Student: The target is 5-carboxymethyl-2-hydroxymuconate isomerase from Gammaproteobacteria, and the site is a mostly helical surface with an adjoining loop.

The target sequence is: MPHLTIQVTPNVSIAHEESFLKVLNKVLWDSGHFGKATDIKARIIPVETFLVGVEDDEQANGFVYAHLKIMSGRDILIRNQLAEQLVATIEQTLGAEQSGRASLQVCVEVEEISAVYHKKMLNS

The starting binder, a nanobody, is: DVQLVESGGGLVQPGGSLRLSCVASGFIFVHYMMGWVRQAPGKGLEWVSDIAILGQAFYADSVKGRFAISRDNAKNTLYLQMNRLKPEDTAVYYCARHRFLSRTPGLDGIDIAGQGTQVTVSS

Structure prediction before any mutation:
């Protein structure tokens, strides 16, 4: 079931984190590859310690790393399509918010989840 | 309060062009698939076009190649460029929002529409 983890450096501006996650989940939902909208679970993890590159000026560069885990059996073309949609969404959503701030790298990985995965519904 | 306000309709000769605009307010525009539907005199609603949040466009067969839908997320505005207009395109055109969970184009997903703008194609 899809899990989206967004790691973000503190020098990246995200004006409205809940809205950001909502549009990312909406894009995944719109792809048609997920049967239940509530299966799409997203979170932002702020990175406390980070370095971009090999020089001491780490505040000049930041990153957003989006890691999407999905059920196995999806074609590589589908996985690439999801990655492209996530990159485009992040760029569209955050692009204007970075004016005058650090250079931002937007990185997306789509990975098939482990062969062993369990989910249970409680209070449903 | 959700509002969709259309403009840009009018009277045009066959073969002419019009550009419709729809200004949206009261919701987060970038979260929704948006579209256009139309109603000719004495007829039911006809789906015209939808545009997804990342800009993928969908068209009814009757308008493909002549109409172009677009959106400007910074201005909360939806557009429909209508070229090579025909008398059959005469209708009230409605700006439409899909329900948040709607992911397929067409009438079934639409939850709200504006008051419409009249387009009349006549010699």
């Amino acid at each position: 079931m899809p899990h989206l983890t967004i790691q973000v450096t503190p020098n990246v501006s995200i004006a409205h984190e809940e809205s950001f996650l909502k549009v990312l989940n909406k894009v995944l939902w719109d792809s048609g590859h997920f049967g239940k909208a509530t299966d799409i679970k997203a979170r932002i993890i702020p990175v406390e310690t980070f370095l971009v590159g090999v020089e001491d000026d780490e505040q000049a560069n930041g990153f957003v790393y989006a890691h999407l885990k999905i059920m196995s059996g999806r074609d590589i073309l589908i996985r690439n399509q999801l990655a492209e949609q996530l990159v485009a969404t992040i760029e569209q959503t955050l692009g204007a918010e970075q004016s005058g701030r650090a250079s931002l790298q937007v990185c997306v990985e789509v990975e098939e989840i482990s062969a062993v995965y369990h989910k249970k519904m409680l209070n449903s | 309060d959700v509002q969709l306000v259309e403009s840009g309709g009018g009277l045009v000769q066959p073969g002419g062009s019009l550009r419709l605009s729809c200004v949206a307010s009261g919701f987060i525009f970038v979260h929704y698939m948006m579209g256009w539907v139309r109603q000719a005199p004495g007829k039911g609603l006809e789906w015209v076009s939808d545009i997804a949040i990342l800009g993928q466009a969908f068209y009814a067969d009757s308008v493909k190649g002549r109409f172009a839908i677009s959106r400007d997320n910074a201005k909360n505005t939806l557009y429909l460029q209508m070229n090579r207009l025909k008398p059959e395109d005469t209708a009230v055109y409605y700006c439409a929002r899909h329900r948040f969970l709607s992911r397929t184009p067409g009438l079934d997903g639409i939850d709200i529409a504006g008051q419409g703008t009249q387009v009349t194609v006549s010699s």

How do they meet?

Tutor: The binder lies against the target's helical stretches Ser19 to Asp30 and Gln85 to Thr93, and reaches the loop at Phe34. Numbering is sequential along each chain, with no antibody scheme. Every structure and binding outcome here is predicted rather than measured.

Student: In round one, what happens to affinity when the binder takes Phe100 to Lys and Leu101 to Tyr?

Tutor: Predicted affinity falls sharply against the incumbent, our best design so far. Phe100 originally rests against target Lys22 and Lys26, while Leu101 makes a backbone hydrogen bond to target Trp29. The variant has no reliable pose. A lysine might be repelled by those target lysines.

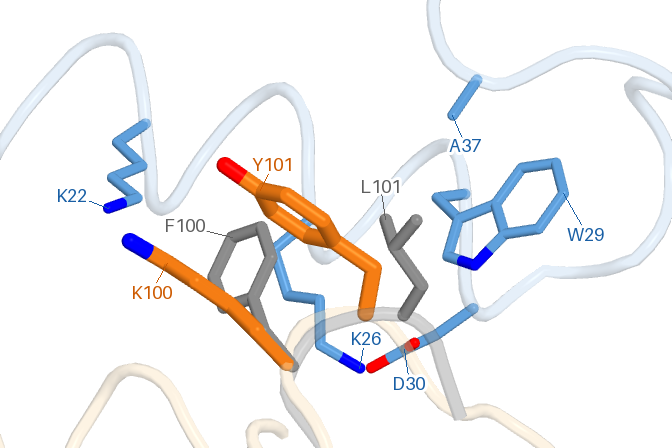
Phe100 to Lys and Leu101 to Tyr, overlaid on the incumbent's pose near target Lys22, Lys26 and Trp29, with old side chains gray, new ones orange and target residues blue. The close-ups each come from a single predicted structure, whose polar contacts are dashed; the discussion ignores those that don't recur across predictions.

Student: Is the effect of Ile28 to Tyr with Phe100 to Arg positive, negative, or null?

Tutor: Strongly negative, by prediction. Ile28 only grazes target Ser19, and the variant cannot be placed confidently. Arginine again brings positive charge toward the target's lysines, a possible cause.

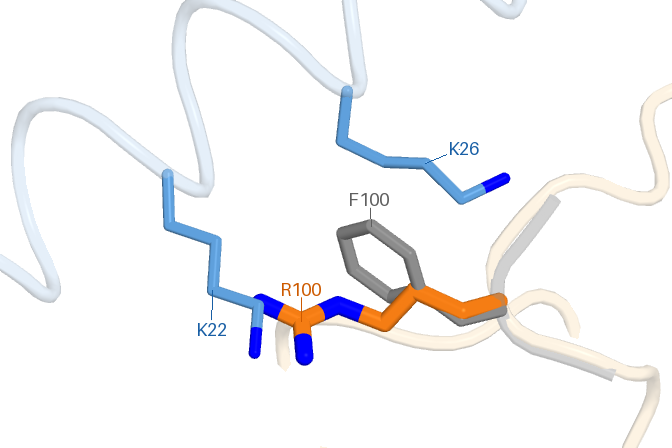
Phe100 to Arg, overlaid near target Lys22 and Lys26.

Student: Is Phe100 to Thr with Leu101 to Gly an upgrade or a downgrade?

Tutor: A large predicted downgrade, with no dependable pose. Both original residues hydrogen-bond to the target through their backbones, so a glycine may loosen the loop that positions them.

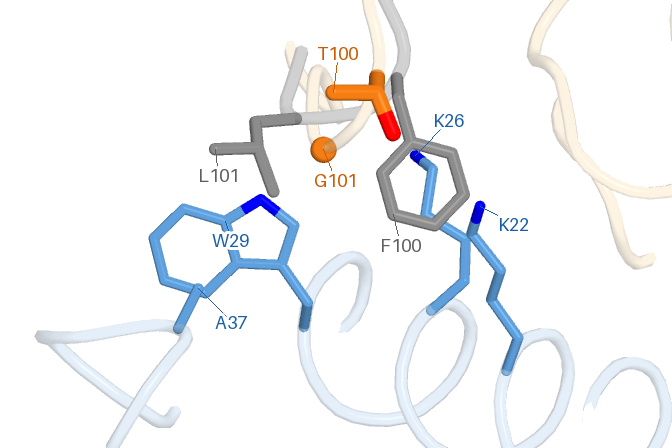
Phe100 to Thr and Leu101 to Gly, overlaid near target Lys26 and Trp29.

Student: True or false: Leu54 to Phe with Ser102 to Lys strengthens binding.

Tutor: False; modelled binding gets much weaker. Leu54 nestles among target Val27, Gln85, Ala88 and Thr89, and Ser102 makes a backbone hydrogen bond to target Lys26. The new arrangement is uncertain, but either ring bulk or added charge could interfere.

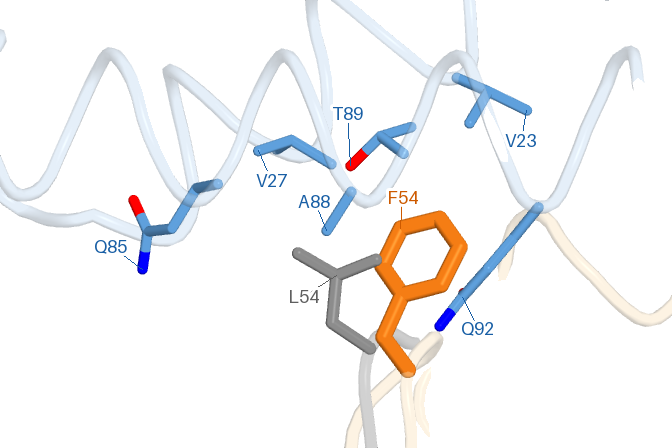
Leu54 to Phe beside target Val27, Gln85, Ala88 and Thr89.

Student: Give me a call on Phe100 to His with Arg103 to Gly: keep, cut, or indifferent?

Tutor: Cut; predicted binding worsens greatly. Arg103 lies against target Trp29 and Asp30 and hydrogen-bonds to the backbones of Trp29 and Phe34. Glycine has no side chain for that work, and no convincing pose emerges.

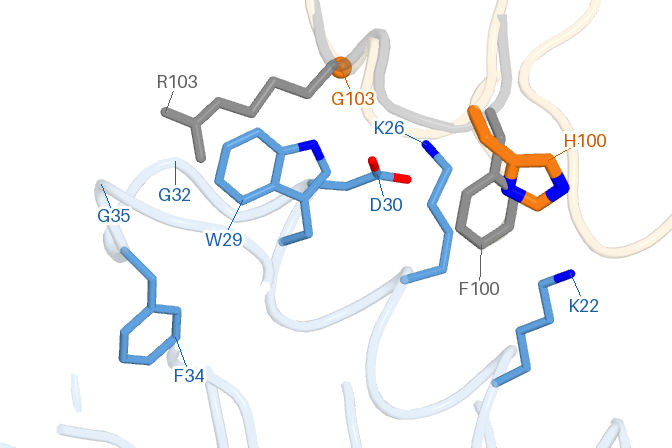
Phe100 to His and Arg103 to Gly, overlaid near target Lys26, Trp29 and Phe34.

Student: Say whether Phe100 to Trp with Arg103 to Tyr hurts or helps.

Tutor: It hurts predicted binding badly, leaving the placement unresolved. Both rings offer packing surface, but tyrosine probably cannot reproduce arginine's hydrogen bonds, and it lacks a charge to complement target Asp30.

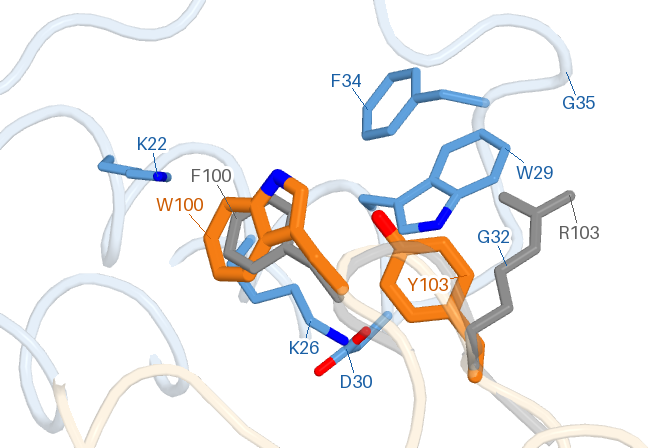
Phe100 to Trp and Arg103 to Tyr, overlaid near target Lys26, Trp29 and Asp30.

Student: What happens to affinity with Ile28 to Asn and Arg103 to Ser?

Tutor: Computed affinity falls steeply, and no trustworthy pose remains. Ile28 is peripheral, so suspicion falls on serine, likely too short to bridge target Trp29 and Phe34.

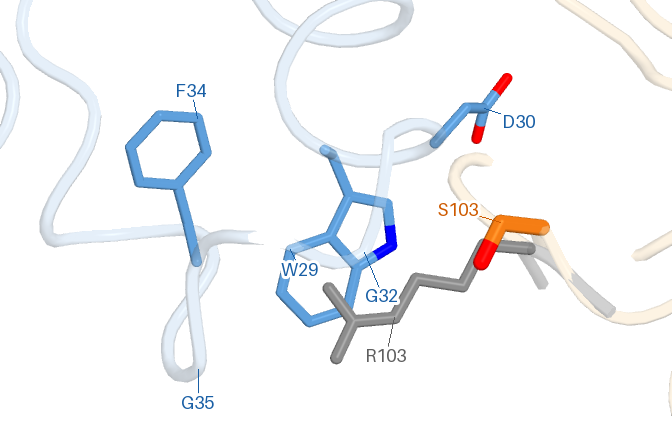
Arg103 to Ser, overlaid near target Trp29, Asp30 and Phe34.

Student: Is Leu54 to Phe with Leu101 to His positive, negative, or null?

Tutor: Strongly negative in the prediction, with no settled geometry. Phenylalanine may crowd leucine's place between the target helices, though histidine could also disturb the backbone bond to target Trp29.

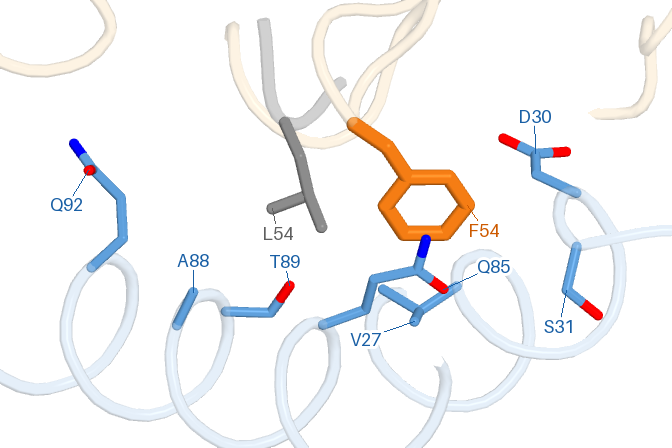
Leu54 to Phe beside target Val27, Asp30, Gln85 and Ala88.

Student: Upgrade or downgrade: Leu54 to Asn with Ser102 to His?

Tutor: A large computed downgrade, without a credible pose. Polar asparagine seems a poor substitute for leucine against target Val27 and Ala88, while histidine adds bulk near target Lys26.

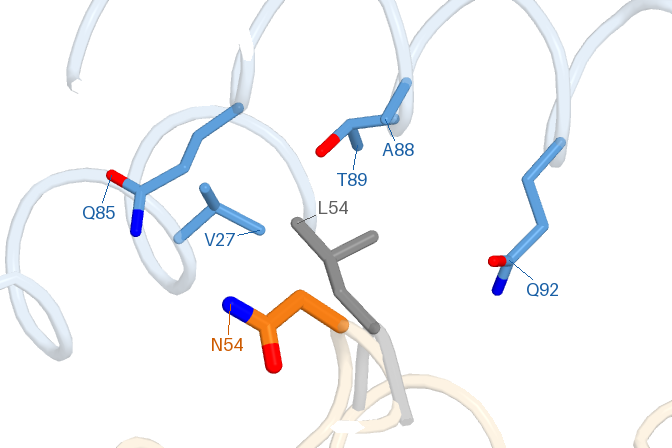
Leu54 to Asn, overlaid near target Val27, Ala88 and Thr89.

Student: True or false: Leu101 to Tyr with Arg103 to Thr strengthens binding.

Tutor: False; expected binding is far weaker, so the start remains the incumbent. Both original residues engage target Trp29. The new contacts are unclear, but threonine probably lacks arginine's reach.

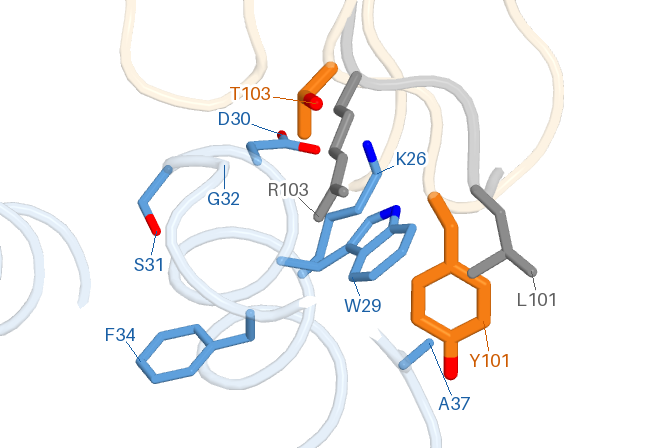
Leu101 to Tyr and Arg103 to Thr, overlaid near target Trp29 and Phe34.

Student: Keep, cut, or indifferent: Val30 to Phe with His31 to Tyr?

Tutor: Keep; predicted binding improves, making this the incumbent. Val30 only brushes target Val23, whereas Phe30 presses against Val23 and Gln92. Tyr31 retains histidine's packing with target Lys22 and Val23 and a hydrogen bond to Ser19, though other Ser19 contacts go. It gains a backbone hydrogen bond to target Lys26 as binder Ser102 loses its own. Fuller coverage of the helices plausibly explains the pair's gain.

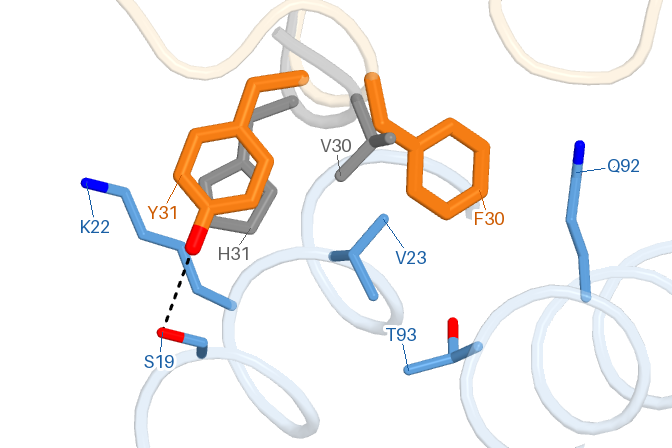
Val30 to Phe and His31 to Tyr beside target Ser19, Val23 and Gln92.

Student: Does Ile53 to Val with Arg103 to Thr hurt or help?

Tutor: It hurts modelled binding severely, and the binder finds no clear placement. Valine trims a side chain that touches target Val27, while threonine presumably forfeits arginine's bonds to the target backbone.

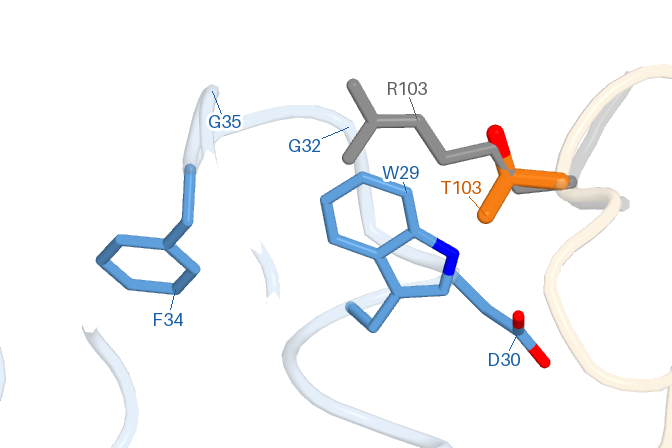
Arg103 to Thr, overlaid near target Trp29, Gly32 and Phe34.

Student: What happens to affinity with Ile53 to Leu and Phe100 to Gly?

Tutor: Predicted affinity rises, and both mutations carry forward. Binder position 53 shifts from target Val27 to Lys26. Gly100 gives up phenylalanine's packing and backbone bond, merely skimming target Lys26 and Trp29. Binder Phe30 now reaches target Thr89, and binder Tyr31 leans on target Lys26 but loses its hydrogen bonds to Ser19 and Lys26. Removing the ring may let neighbors settle, although these mixed contacts do not fully explain the gain. Phe100 is evidently dispensable here, despite the earlier rounds.

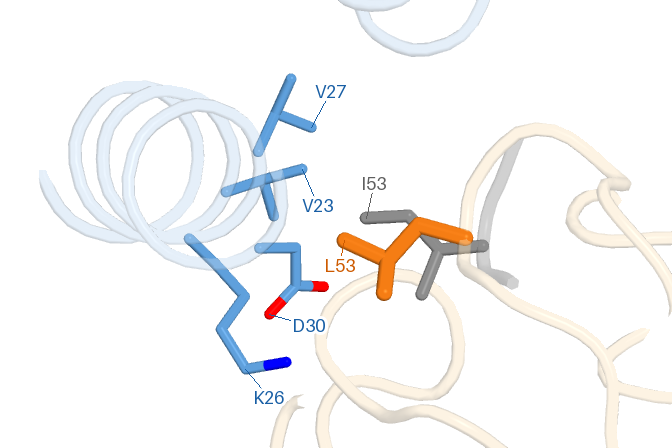
Ile53 to Leu beside target Lys26 and Val27.

Student: Is Ala52 to Leu with Leu53 to Met positive, negative, or null?

Tutor: Positive for computed affinity, giving a new incumbent. Ala52 has no consistent contact, but Leu52 reaches target Asp30. Met53 keeps target Lys26 and adds Val23 and Val27, perhaps because its flexible, unbranched chain follows the helix surface. Binder Tyr31 regains its backbone bond to target Lys26, while binder Asn73 loses a hydrogen bond to target Gln92.

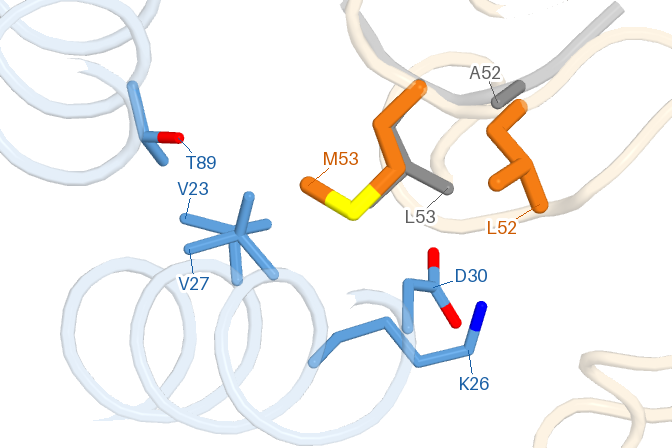
Ala52 to Leu and Leu53 to Met beside target Val23, Lys26, Val27 and Asp30.

Student: Is Gly100 to Lys with Arg103 to Ser an upgrade or a downgrade?

Tutor: A large predicted downgrade, with no reliable pose. Lysine adds bulk and charge where glycine hardly meets target Lys26, and serine probably cannot maintain arginine's hold on target Trp29 and Phe34.

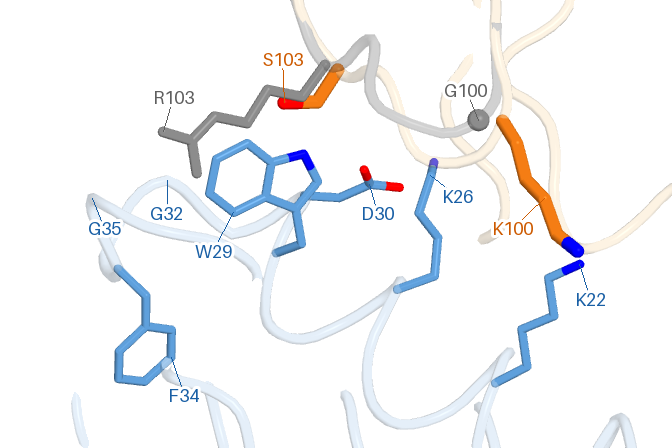
Gly100 to Lys and Arg103 to Ser, overlaid near target Lys26, Trp29 and Phe34.

Student: True or false: Phe30 to Tyr with Leu54 to Ile strengthens binding.

Tutor: False; predicted binding gets much weaker. Tyr30 keeps phenylalanine's target partners, Val23, Thr89 and Gln92. Ile54 retains target Val27 and Gln85 but loses Ala88, and binder Tyr31 slips off target Val23. Altered branching or an awkwardly buried hydroxyl could matter, but these modest changes only partly explain so large a drop.

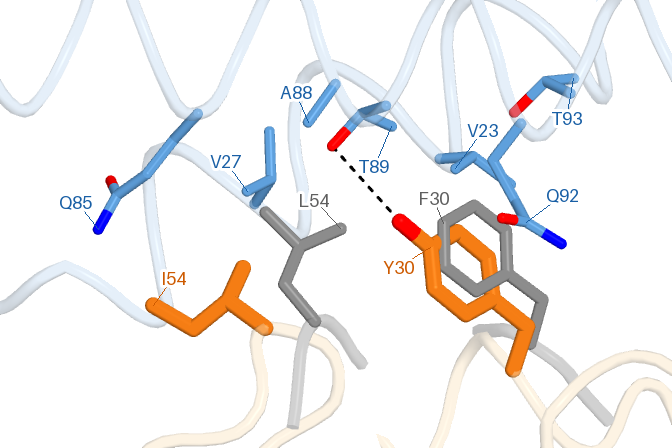
Phe30 to Tyr and Leu54 to Ile beside target Val23, Val27 and Ala88.

Student: Your call on Leu101 to Ile with Arg103 to Lys: keep, cut, or indifferent?

Tutor: Cut; modelled binding worsens greatly. Ile101 preserves leucine's packing and backbone bond with target Trp29. Lys103 still touches Trp29 and bonds to target Phe34, but loses arginine's hydrogen bond to Trp29 and its packing against target Asp30. This suggests that charge alone cannot replace arginine's broad, hydrogen-donating guanidinium group.

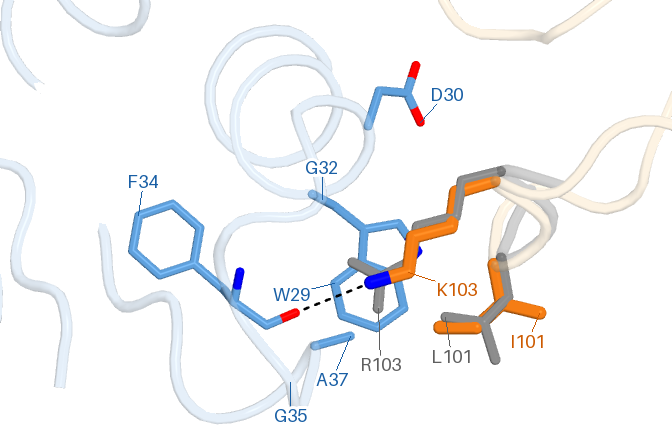
Leu101 to Ile and Arg103 to Lys beside target Trp29, Asp30 and Phe34.

Student: Which design ranks best overall?

Tutor: The one from round fourteen, predicted to bind far better than the start, with a confidently modelled interface. It carries Val30 to Phe, His31 to Tyr, Ala52 to Leu, Ile53 to Met and Phe100 to Gly.

Its sequence is: DVQLVESGGGLVQPGGSLRLSCVASGFIFFYYMMGWVRQAPGKGLEWVSDILMLGQAFYADSVKGRFAISRDNAKNTLYLQMNRLKPEDTAVYYCARHRGLSRTPGLDGIDIAGQGTQVTVSS

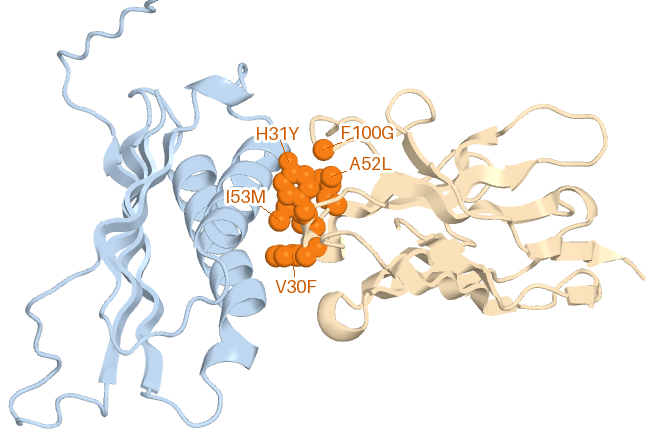
The whole final complex, with the target pale blue, the binder pale orange and side chains that differ from the start as orange spheres.

Student: What does this target want from a binder?

Tutor: The predictions favor broad, largely nonpolar coverage of its helices. On the binder, that means aromatic Phe30 and Tyr31 around target Val23, Leu52 reaching target Asp30, flexible Met53 across target Val23, Lys26 and Val27, and Leu54 between the helices. Nearby, they favor binder Leu101 against target Trp29, and binder Arg103 bonding to the backbones of target Trp29 and Phe34. Binder position 100 can be as small as glycine.

Mutations come in pairs throughout, so individual blame is inferred. Still, the predictions argue against positive charge at binder position 100, against Phe, Asn or Ile at 54, and against replacing Arg103, even with lysine.